# Side-chain changes in a nanobody against a Brachyspira protein

An arginine on one of the target's helices meets all three binding loops (CDR1, CDR2 and CDR3) of the starting nanobody. The target is a reverse transcriptase domain-containing protein from Brachyspira, possibly just one domain of it.

Target sequence: MPDPLEDEGIEREVEKILLLGNDDENSLNMLDNLRRAILDLNLDLSIKYTDSKGTMSYYGVMTLPALIVNDELISYGEVLDREKIVNILKEKL

Starting nanobody: QVQLVESGGSLVQPGGSLRLSCAASGRTYSLNGMGWFRQAPGKEREFVAAINLFEGTTNYADSAKGRFTLSRDNTKNTVYLQMNSLKPDDTAVYYCAATNYLRGLSSEERYKYWGQGTQVTVSS

In silico complex, binder last:
């Protein structure tokens, strides 16, 4: 189905936290670090997790995992540790 | 991208027990919570129980506490609702649902993926 870019501007609801990732080790490690960071901060958010080609193309991402916060590409192609993600979320949210 | 299939709904007598299962398939590693909701005829759908798939914690509606137990298998792809001491008021279609939220798992609006439901009927 249509990618989560949701691309329809009227209903376009950008997830506050979007992680581009698949089922490889780096992606899943990044997802777990992100989960821990969200819980550390007591944030009440969903995580959108996808490897959709359309979503990757929209953000110009070629390498997973990639973290997008409030529609801003934060990182790609690396696994951020928990502490770094906490600091990013404090700054961007 | 995630499919949920409920099973185990049946007709049982008051005081009986029943175990519902919900199997998830697809991109299940993206899920953060799974839960059960139910809808009796003429009523709005209501929360029954949920589990945080990352932390393993469970939350129950008041009507379920002490009678129902939510658990999951070691793969985390299947959750079970053990229902004991069933009453006629428990008669409903039971829906499995899954969410990308880590908190607030009693809130129906947070659930993105839904099964088709399984009928539980408690009657003499």
């Amino acid at each position: 189905m249509p990618d989560p870019l949701e691309d329809e501007g009227i209903e376009r609801e950008v997830e506050k936290i979007l992680l581009l990732g698949n089922d490889d080790e780096n992606s899943l490690n990044m997802l777990d670090n992100l989960r821990r960071a969200i819980l550390d901060l007591n944030l009440d958010l969903s995580i959108k997790y996808t490897d959709s080609k359309g979503t990757m193309s929209y953000y110009g991402v070629m390498t997973l995992p990639a973290l997008i916060v409030n529609d801003e590409l934060i990182s790609y192609g690396e696994v951020l540790d928990r502490e770094k993600i906490v600091n990013i979320l404090k700054e961007k949210l | 991208q995630v499919q949920l299939v409920e099973s185990g709904g049946s007709l049982v007598q008051p005081g009986g027990s029943l175990r519902l299962s919900c199997a998830a398939s697809g991109r299940t590693y993206s899920l953060n919570g799974m839960g059960w909701f139910r809808q009796a005829p003429g009523k709005e759908r209501e929360f029954v129980a949920a589990i945080n798939l990352f932390e393993g914690t469970t939350n129950y509606a008041d009507s379920a506490k002490g009678r129902f137990t939510l658990s999951r298998d070691n793969t985390k792809n299947t959750v079970y609702l053990q229902m004991n001491s069933l009453k006629p008021d428990d008669t409903a279609v039971y829906y499995c649902a899954a969410t990308n939220y880590l908190r607030g798992l009693s809130s129906e609006e947070r659930y993105k993926y839904w099964g088709q439901g399984t009928q539980v009927t408690v009657s003499s």

Every structure and every effect on binding here is a computer prediction, not a measurement. Numbering runs sequentially along each chain, without an antibody scheme. Each variant changes the nanobody and is compared with the parent sequence, the best design up to that point.

## Glu55 to Asp

Q: Glu55 in CDR2 rests against the target's Leu39. Is Glu55 to Asp predicted to be good or bad for binding?

A: Bad. Aspartate keeps the charge but makes no steady target contact, probably because it is one carbon too short.

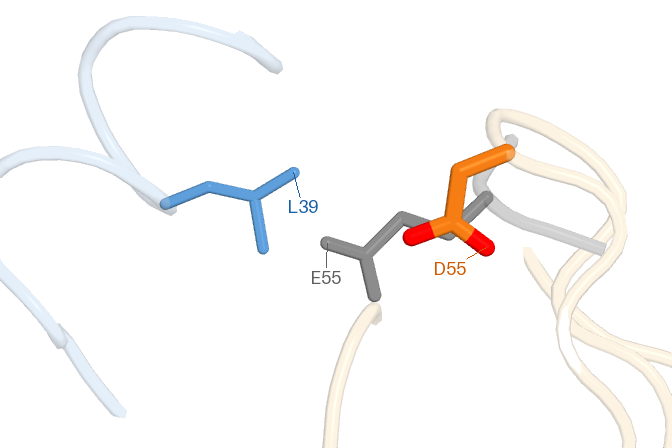
Glu55 to Asp beside Leu39, with the old side chain gray, the new one orange and target residues blue. Dashes in these pictures mark polar contacts in a single prediction; a bond that most other predictions lack is treated as absent in the text.

## Tyr29 to Lys and Arg110 to Lys

Q: Tyr29 in CDR1 touches the target's Asn22, Asp23, Leu28 and Tyr49, and its backbone hydrogen-bonds to Arg35. Arg110 in CDR3 forms a salt bridge with target Asp44. True or false: changing both to Lys boosts predicted affinity.

A: True, by a large margin, and this variant becomes the parent sequence. Lys29 retains the Leu28 contact and backbone bond, and Lys110 retains the salt bridge. Nanobody Tyr101 gains contact with target Asp44, and nanobody Arg103 bonds to the backbone of target Asn42. CDR3 may sit better, but neither change can be credited alone.

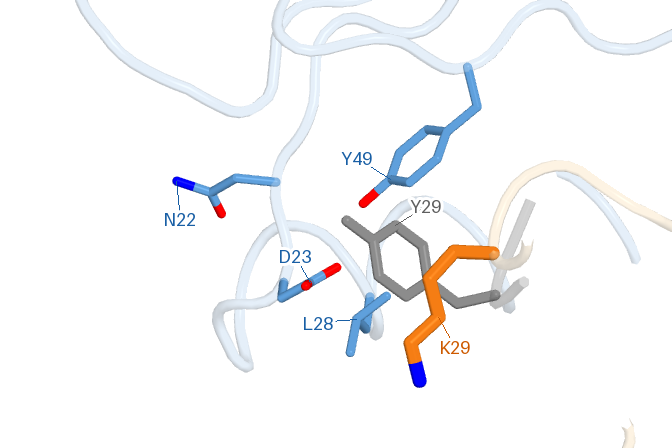
Tyr29 to Lys, with target Asn22, Asp23, Leu28 and Tyr49.

## Arg27 to Tyr

Q: Arg27 in CDR1 forms a salt bridge with the target's Asp51. What does Arg27 to Tyr do to modelled binding?

A: It weakens it. Tyrosine only grazes target residues Tyr49, Thr50 and Asp51, and nanobody Arg103 loses its backbone bond to target Asn42. A neutral ring apparently cannot replace the charge pair.

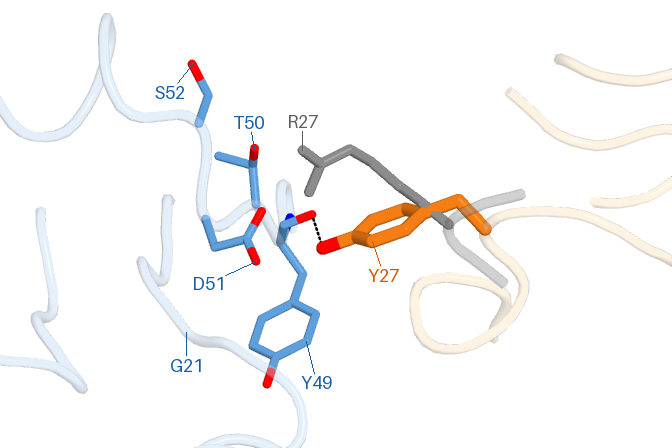
Arg27 to Tyr, with target Tyr49, Thr50 and Asp51.

## Leu102 to Ile

Q: Leu102 in CDR3 nestles against the target's helical Arg35, Ile38 and Leu39. My budget covers only variants predicted to improve binding. Does Leu102 to Ile qualify?

A: It doesn't; predicted binding goes down. Isoleucine keeps Arg35 and Leu39 but misses Ile38. Branching closer to the backbone probably suits this spot less well.

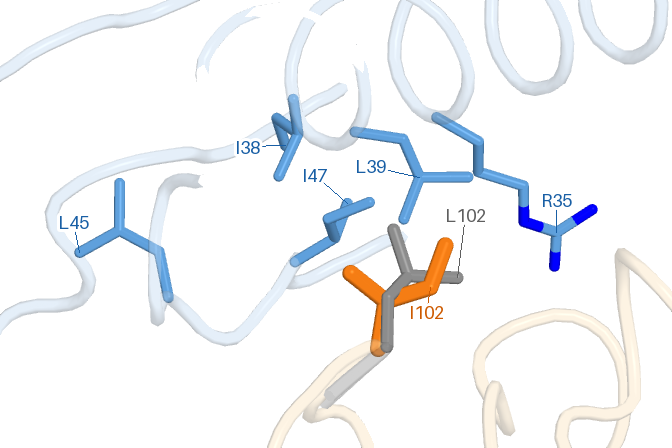
Leu102 to Ile, with target Arg35, Ile38 and Leu39.

## Phe54 to His

Q: Phe54 in CDR2 lies across the target's Asp32, Arg35, Arg36 and Leu39. Would you tell me whether Phe54 to His is expected to bind more tightly or more loosely than the parent sequence?

A: Far more loosely. Histidine touches and hydrogen-bonds to Arg35 alone, and the bond from nanobody Arg103 to the target's Asn42 backbone disappears. A smaller, polar ring seems to cover this helix poorly.

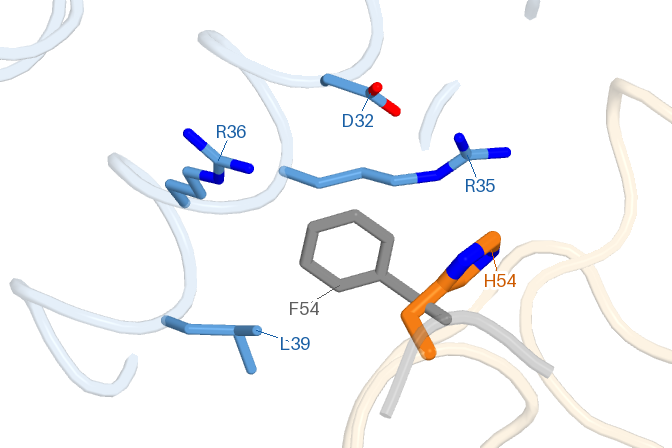
Phe54 to His, with target Asp32, Arg35, Arg36 and Leu39.

## Asn32 to Val and Asn100 to Ser

Q: Asn32 in CDR1 hydrogen-bonds to target Arg35, while Asn100 in CDR3 bonds backbone to backbone with target Ile47. Is Asn32 to Val with Asn100 to Ser good or bad for predicted binding?

A: Bad. Valine touches Arg35 without bonding, and serine just brushes the target's Ser46 and Ile47. Nanobody Ser30 gains a backbone bond to Arg35, but Arg103 loses its bond to the target's Asn42 backbone. Lost hydrogen bonds may explain the decline, and either change could be responsible.

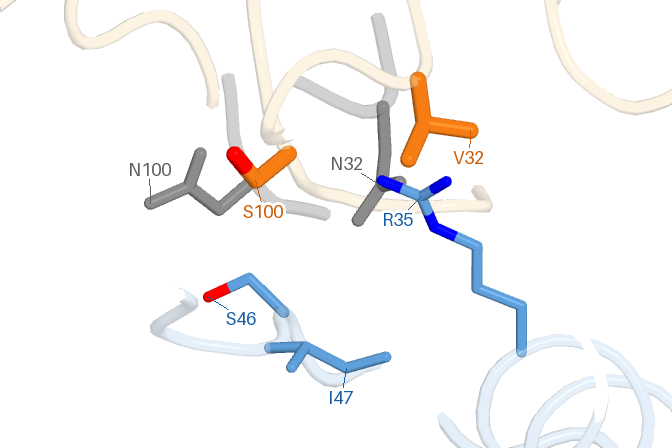
Asn32 to Val and Asn100 to Ser, with target Arg35, Ser46 and Ile47.

## Phe54 to Met

Q: Phe54 covers the target helix from Asp32 to Leu39. True or false: Phe54 to Met raises computed affinity.

A: False; computed affinity falls steeply, and no reliable bound arrangement emerges. Methionine is hydrophobic, but its flexible chain may be a poor substitute for a flat, rigid ring.

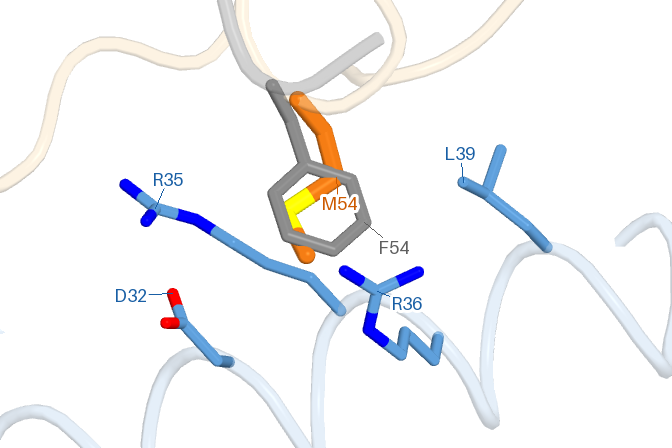
Phe54 to Met, with target Asp32, Arg35, Arg36 and Leu39.

## Lys29 to Phe and Asn100 to Gln

Q: Lys29 touches target Leu28, and the backbones of Lys29 and Asn100 bond to target Arg35 and Ile47, respectively. How do Lys29 to Phe and Asn100 to Gln together affect predicted binding?

A: It is about unchanged, so the parent sequence stays. Both backbone bonds survive, and phenylalanine adds contact with target Asp23 and Tyr49. Both positions may be tolerant, or the effects may cancel.

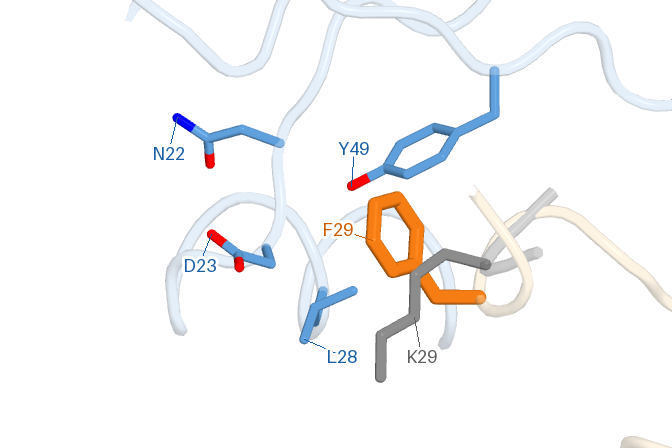
Lys29 to Phe, with target Asn22, Asp23, Leu28 and Tyr49.

## Asn100 to Trp

Q: Asn100 meets the target's Ile47 through its backbone. If I can afford only predicted improvements, does Asn100 to Trp qualify?

A: It qualifies; predicted binding goes up, and Trp100 is carried forward. The backbone bond remains, and tryptophan lies against target Glu15, Ile47 and Lys48. Its broad ring probably buries surface that asparagine leaves exposed.

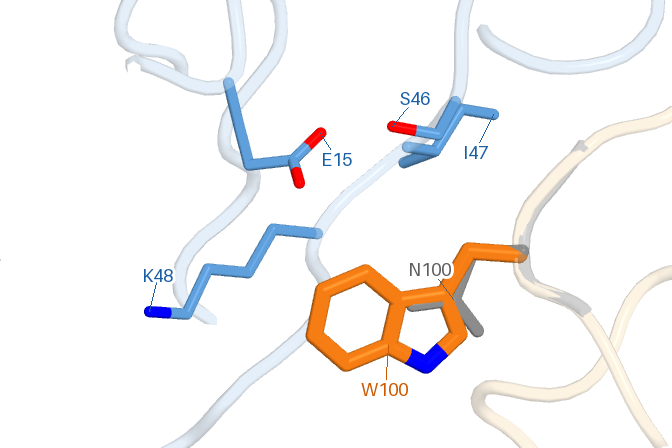
Asn100 to Trp, with target Glu15, Ile47 and Lys48.

## Asn32 to Gly and Tyr101 to Leu

Q: Asn32 bonds to target Arg35, and Tyr101 in CDR3 lies along the target's Asp44, Leu45 and Ser46 loop. Is Asn32 to Gly with Tyr101 to Leu expected to bind more tightly or more loosely?

A: Much more loosely, with no dependable placement on the target. Losing the amide, the aromatic ring or both could be the cause.

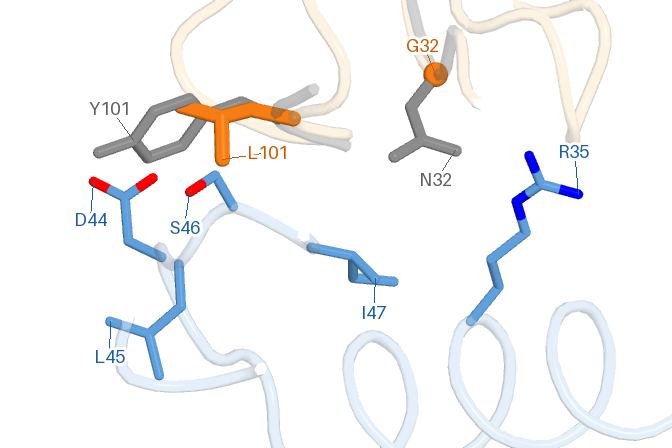
Asn32 to Gly and Tyr101 to Leu, laid onto the parent's pose, with target Arg35, Asp44, Leu45 and Ser46.

## Ser30 to His and Glu55 to Pro

Q: Ser30 in CDR1 touches target Tyr49, and Glu55 touches target Leu39. Is Ser30 to His with Glu55 to Pro good or bad for modelled binding?

A: Very bad, and the complex becomes uncertain. Histidine might crowd Tyr49, or proline might distort CDR2; this variant cannot distinguish the two.

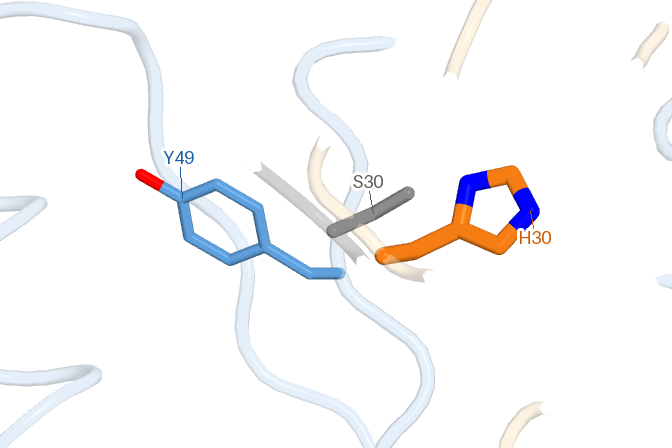
Ser30 to His, with target Tyr49.

## Lys110 to Asn

Q: Lys110 pairs with the target's Asp44. True or false: Lys110 to Asn increases predicted affinity.

A: False; predicted affinity drops sharply, and the nanobody has no convincing bound position. Short, neutral asparagine cannot form the salt bridge that lysine and arginine both make, suggesting that this charge pair anchors CDR3.

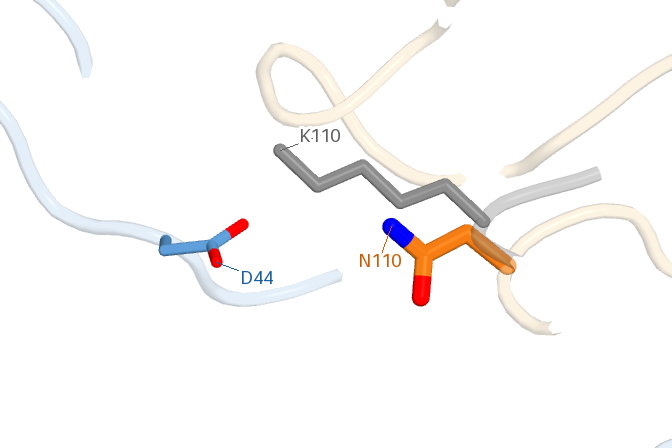
Lys110 to Asn, with target Asp44.

## Trp100 to Phe and Tyr101 to Leu

Q: Trp100 touches the target's Glu15, Ile47 and Lys48, and Tyr101 touches its Asp44, Leu45 and Ser46. What follows for computed binding from Trp100 to Phe with Tyr101 to Leu?

A: It becomes far weaker, with no trustworthy model of the complex. Both variants carrying Leu101 fare this way, which casts suspicion on losing the tyrosine, although neither isolates that change.

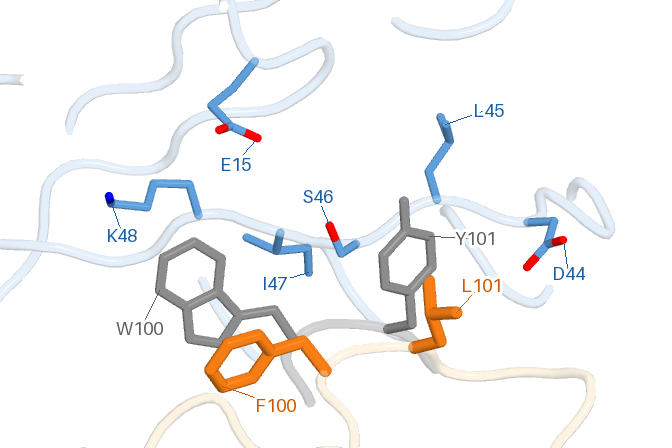
Trp100 to Phe and Tyr101 to Leu, with target Glu15 and Asp44 through Lys48.

## Arg103 to Leu

Q: Arg103 in CDR3 touches target Asn42 and hydrogen-bonds to its side chain and backbone. On a budget reserved for predicted gains, does Arg103 to Leu qualify?

A: It does; predicted binding improves, and Leu103 joins the parent sequence. Leucine gives up the hydrogen bonds and settles against target Leu39 and Asn42. Nonpolar contact here may be worth more than polar bonds that compete with water.

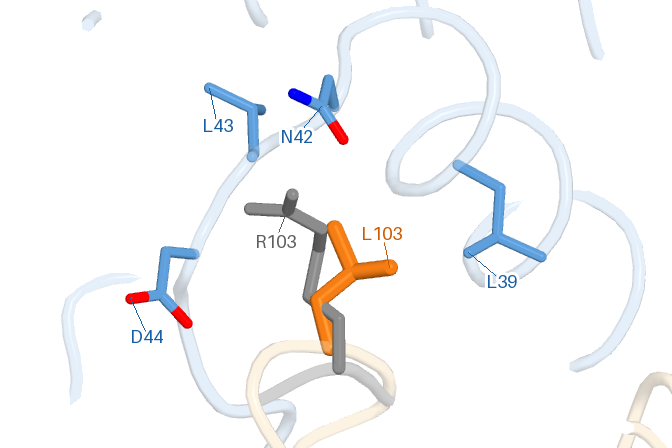
Arg103 to Leu, with target Leu39 and Asn42.

## Trp100 to Asp and Lys110 to Arg

Q: Trp100 rests on target Ile47 and Lys48, and Lys110 pairs with target Asp44. Could you tell me whether Trp100 to Asp with Lys110 to Arg is predicted to bind more tightly or more loosely?

A: More loosely. The salt bridge persists, as do the backbone bond and contact with Ile47. Position 100 no longer touches Lys48, and nanobody Lys112 now sits near that like charge. Lost ring contact and repulsion are plausible causes, but Arg110 may contribute.

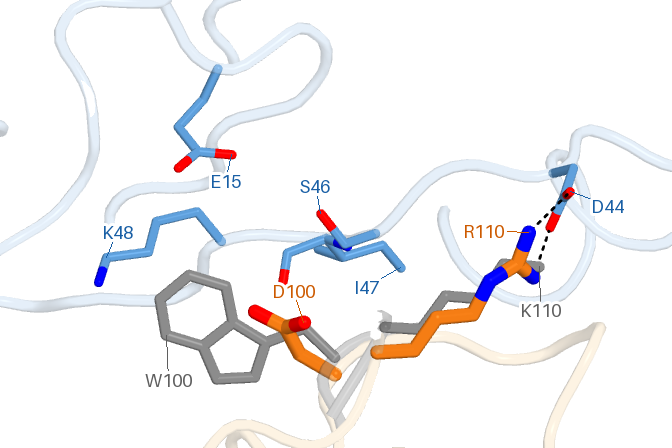
Trp100 to Asp and Lys110 to Arg, with target Asp44, Ile47 and Lys48.

## Phe54 to Val

Q: Phe54 contacts the target's Asp32, Arg35, Arg36 and Leu39. Is Phe54 to Val good or bad for predicted binding?

A: Bad. Valine keeps Arg35, Arg36 and Leu39 but misses Asp32. With the histidine and methionine results, this suggests that the helix prefers a broad, rigid, nonpolar partner.

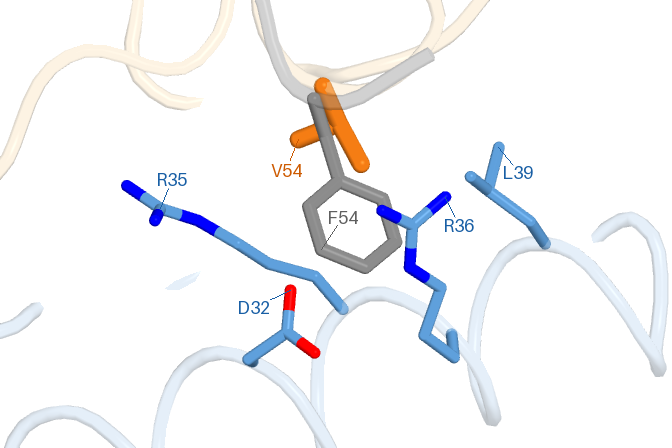
Phe54 to Val, with target Asp32, Arg35, Arg36 and Leu39.

## The resulting design

The best design carries Tyr29 to Lys, Asn100 to Trp, Arg103 to Leu and Arg110 to Lys. It is predicted to bind far better than the start, with a confidently modelled interface.

Final nanobody: QVQLVESGGSLVQPGGSLRLSCAASGRTKSLNGMGWFRQAPGKEREFVAAINLFEGTTNYADSAKGRFTLSRDNTKNTVYLQMNSLKPDDTAVYYCAATWYLLGLSSEEKYKYWGQGTQVTVSS

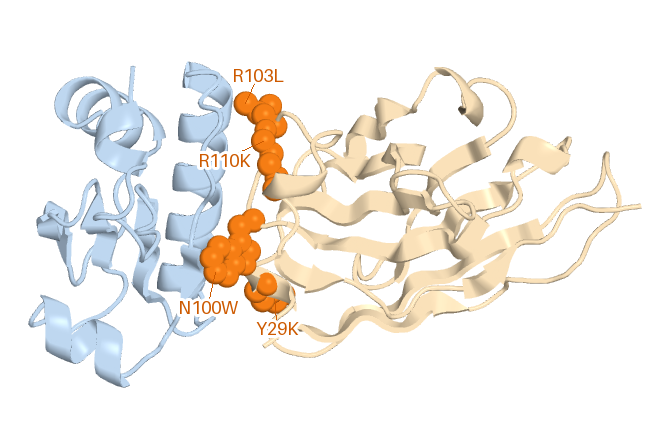
The final complex, with the target pale blue, the nanobody pale orange and side chains that differ from the start as orange spheres.

## What this target wants

The predictions favor nonpolar cover for the target helix around Arg35 and Leu39, supplied by nanobody Phe54, Leu102 and Leu103, with Glu55 long enough to reach Leu39. Target Arg35 also takes hydrogen bonds from nanobody Asn32 and the backbone at positions 29 and 31.

Along the target's Asp44 to Lys48 stretch, they favor a large ring at nanobody position 100, with its backbone bond intact, and probably Tyr101. Long, positive side chains at nanobody positions 27 and 110 pair with target Asp51 and Asp44.

The predictions argue against neutralizing those charges, shortening Glu55, shifting the branch of Leu102, or making Phe54 smaller, more polar or more flexible. Changes at nanobody positions 30, 32 and 101 also warrant caution, though they appear only in combinations.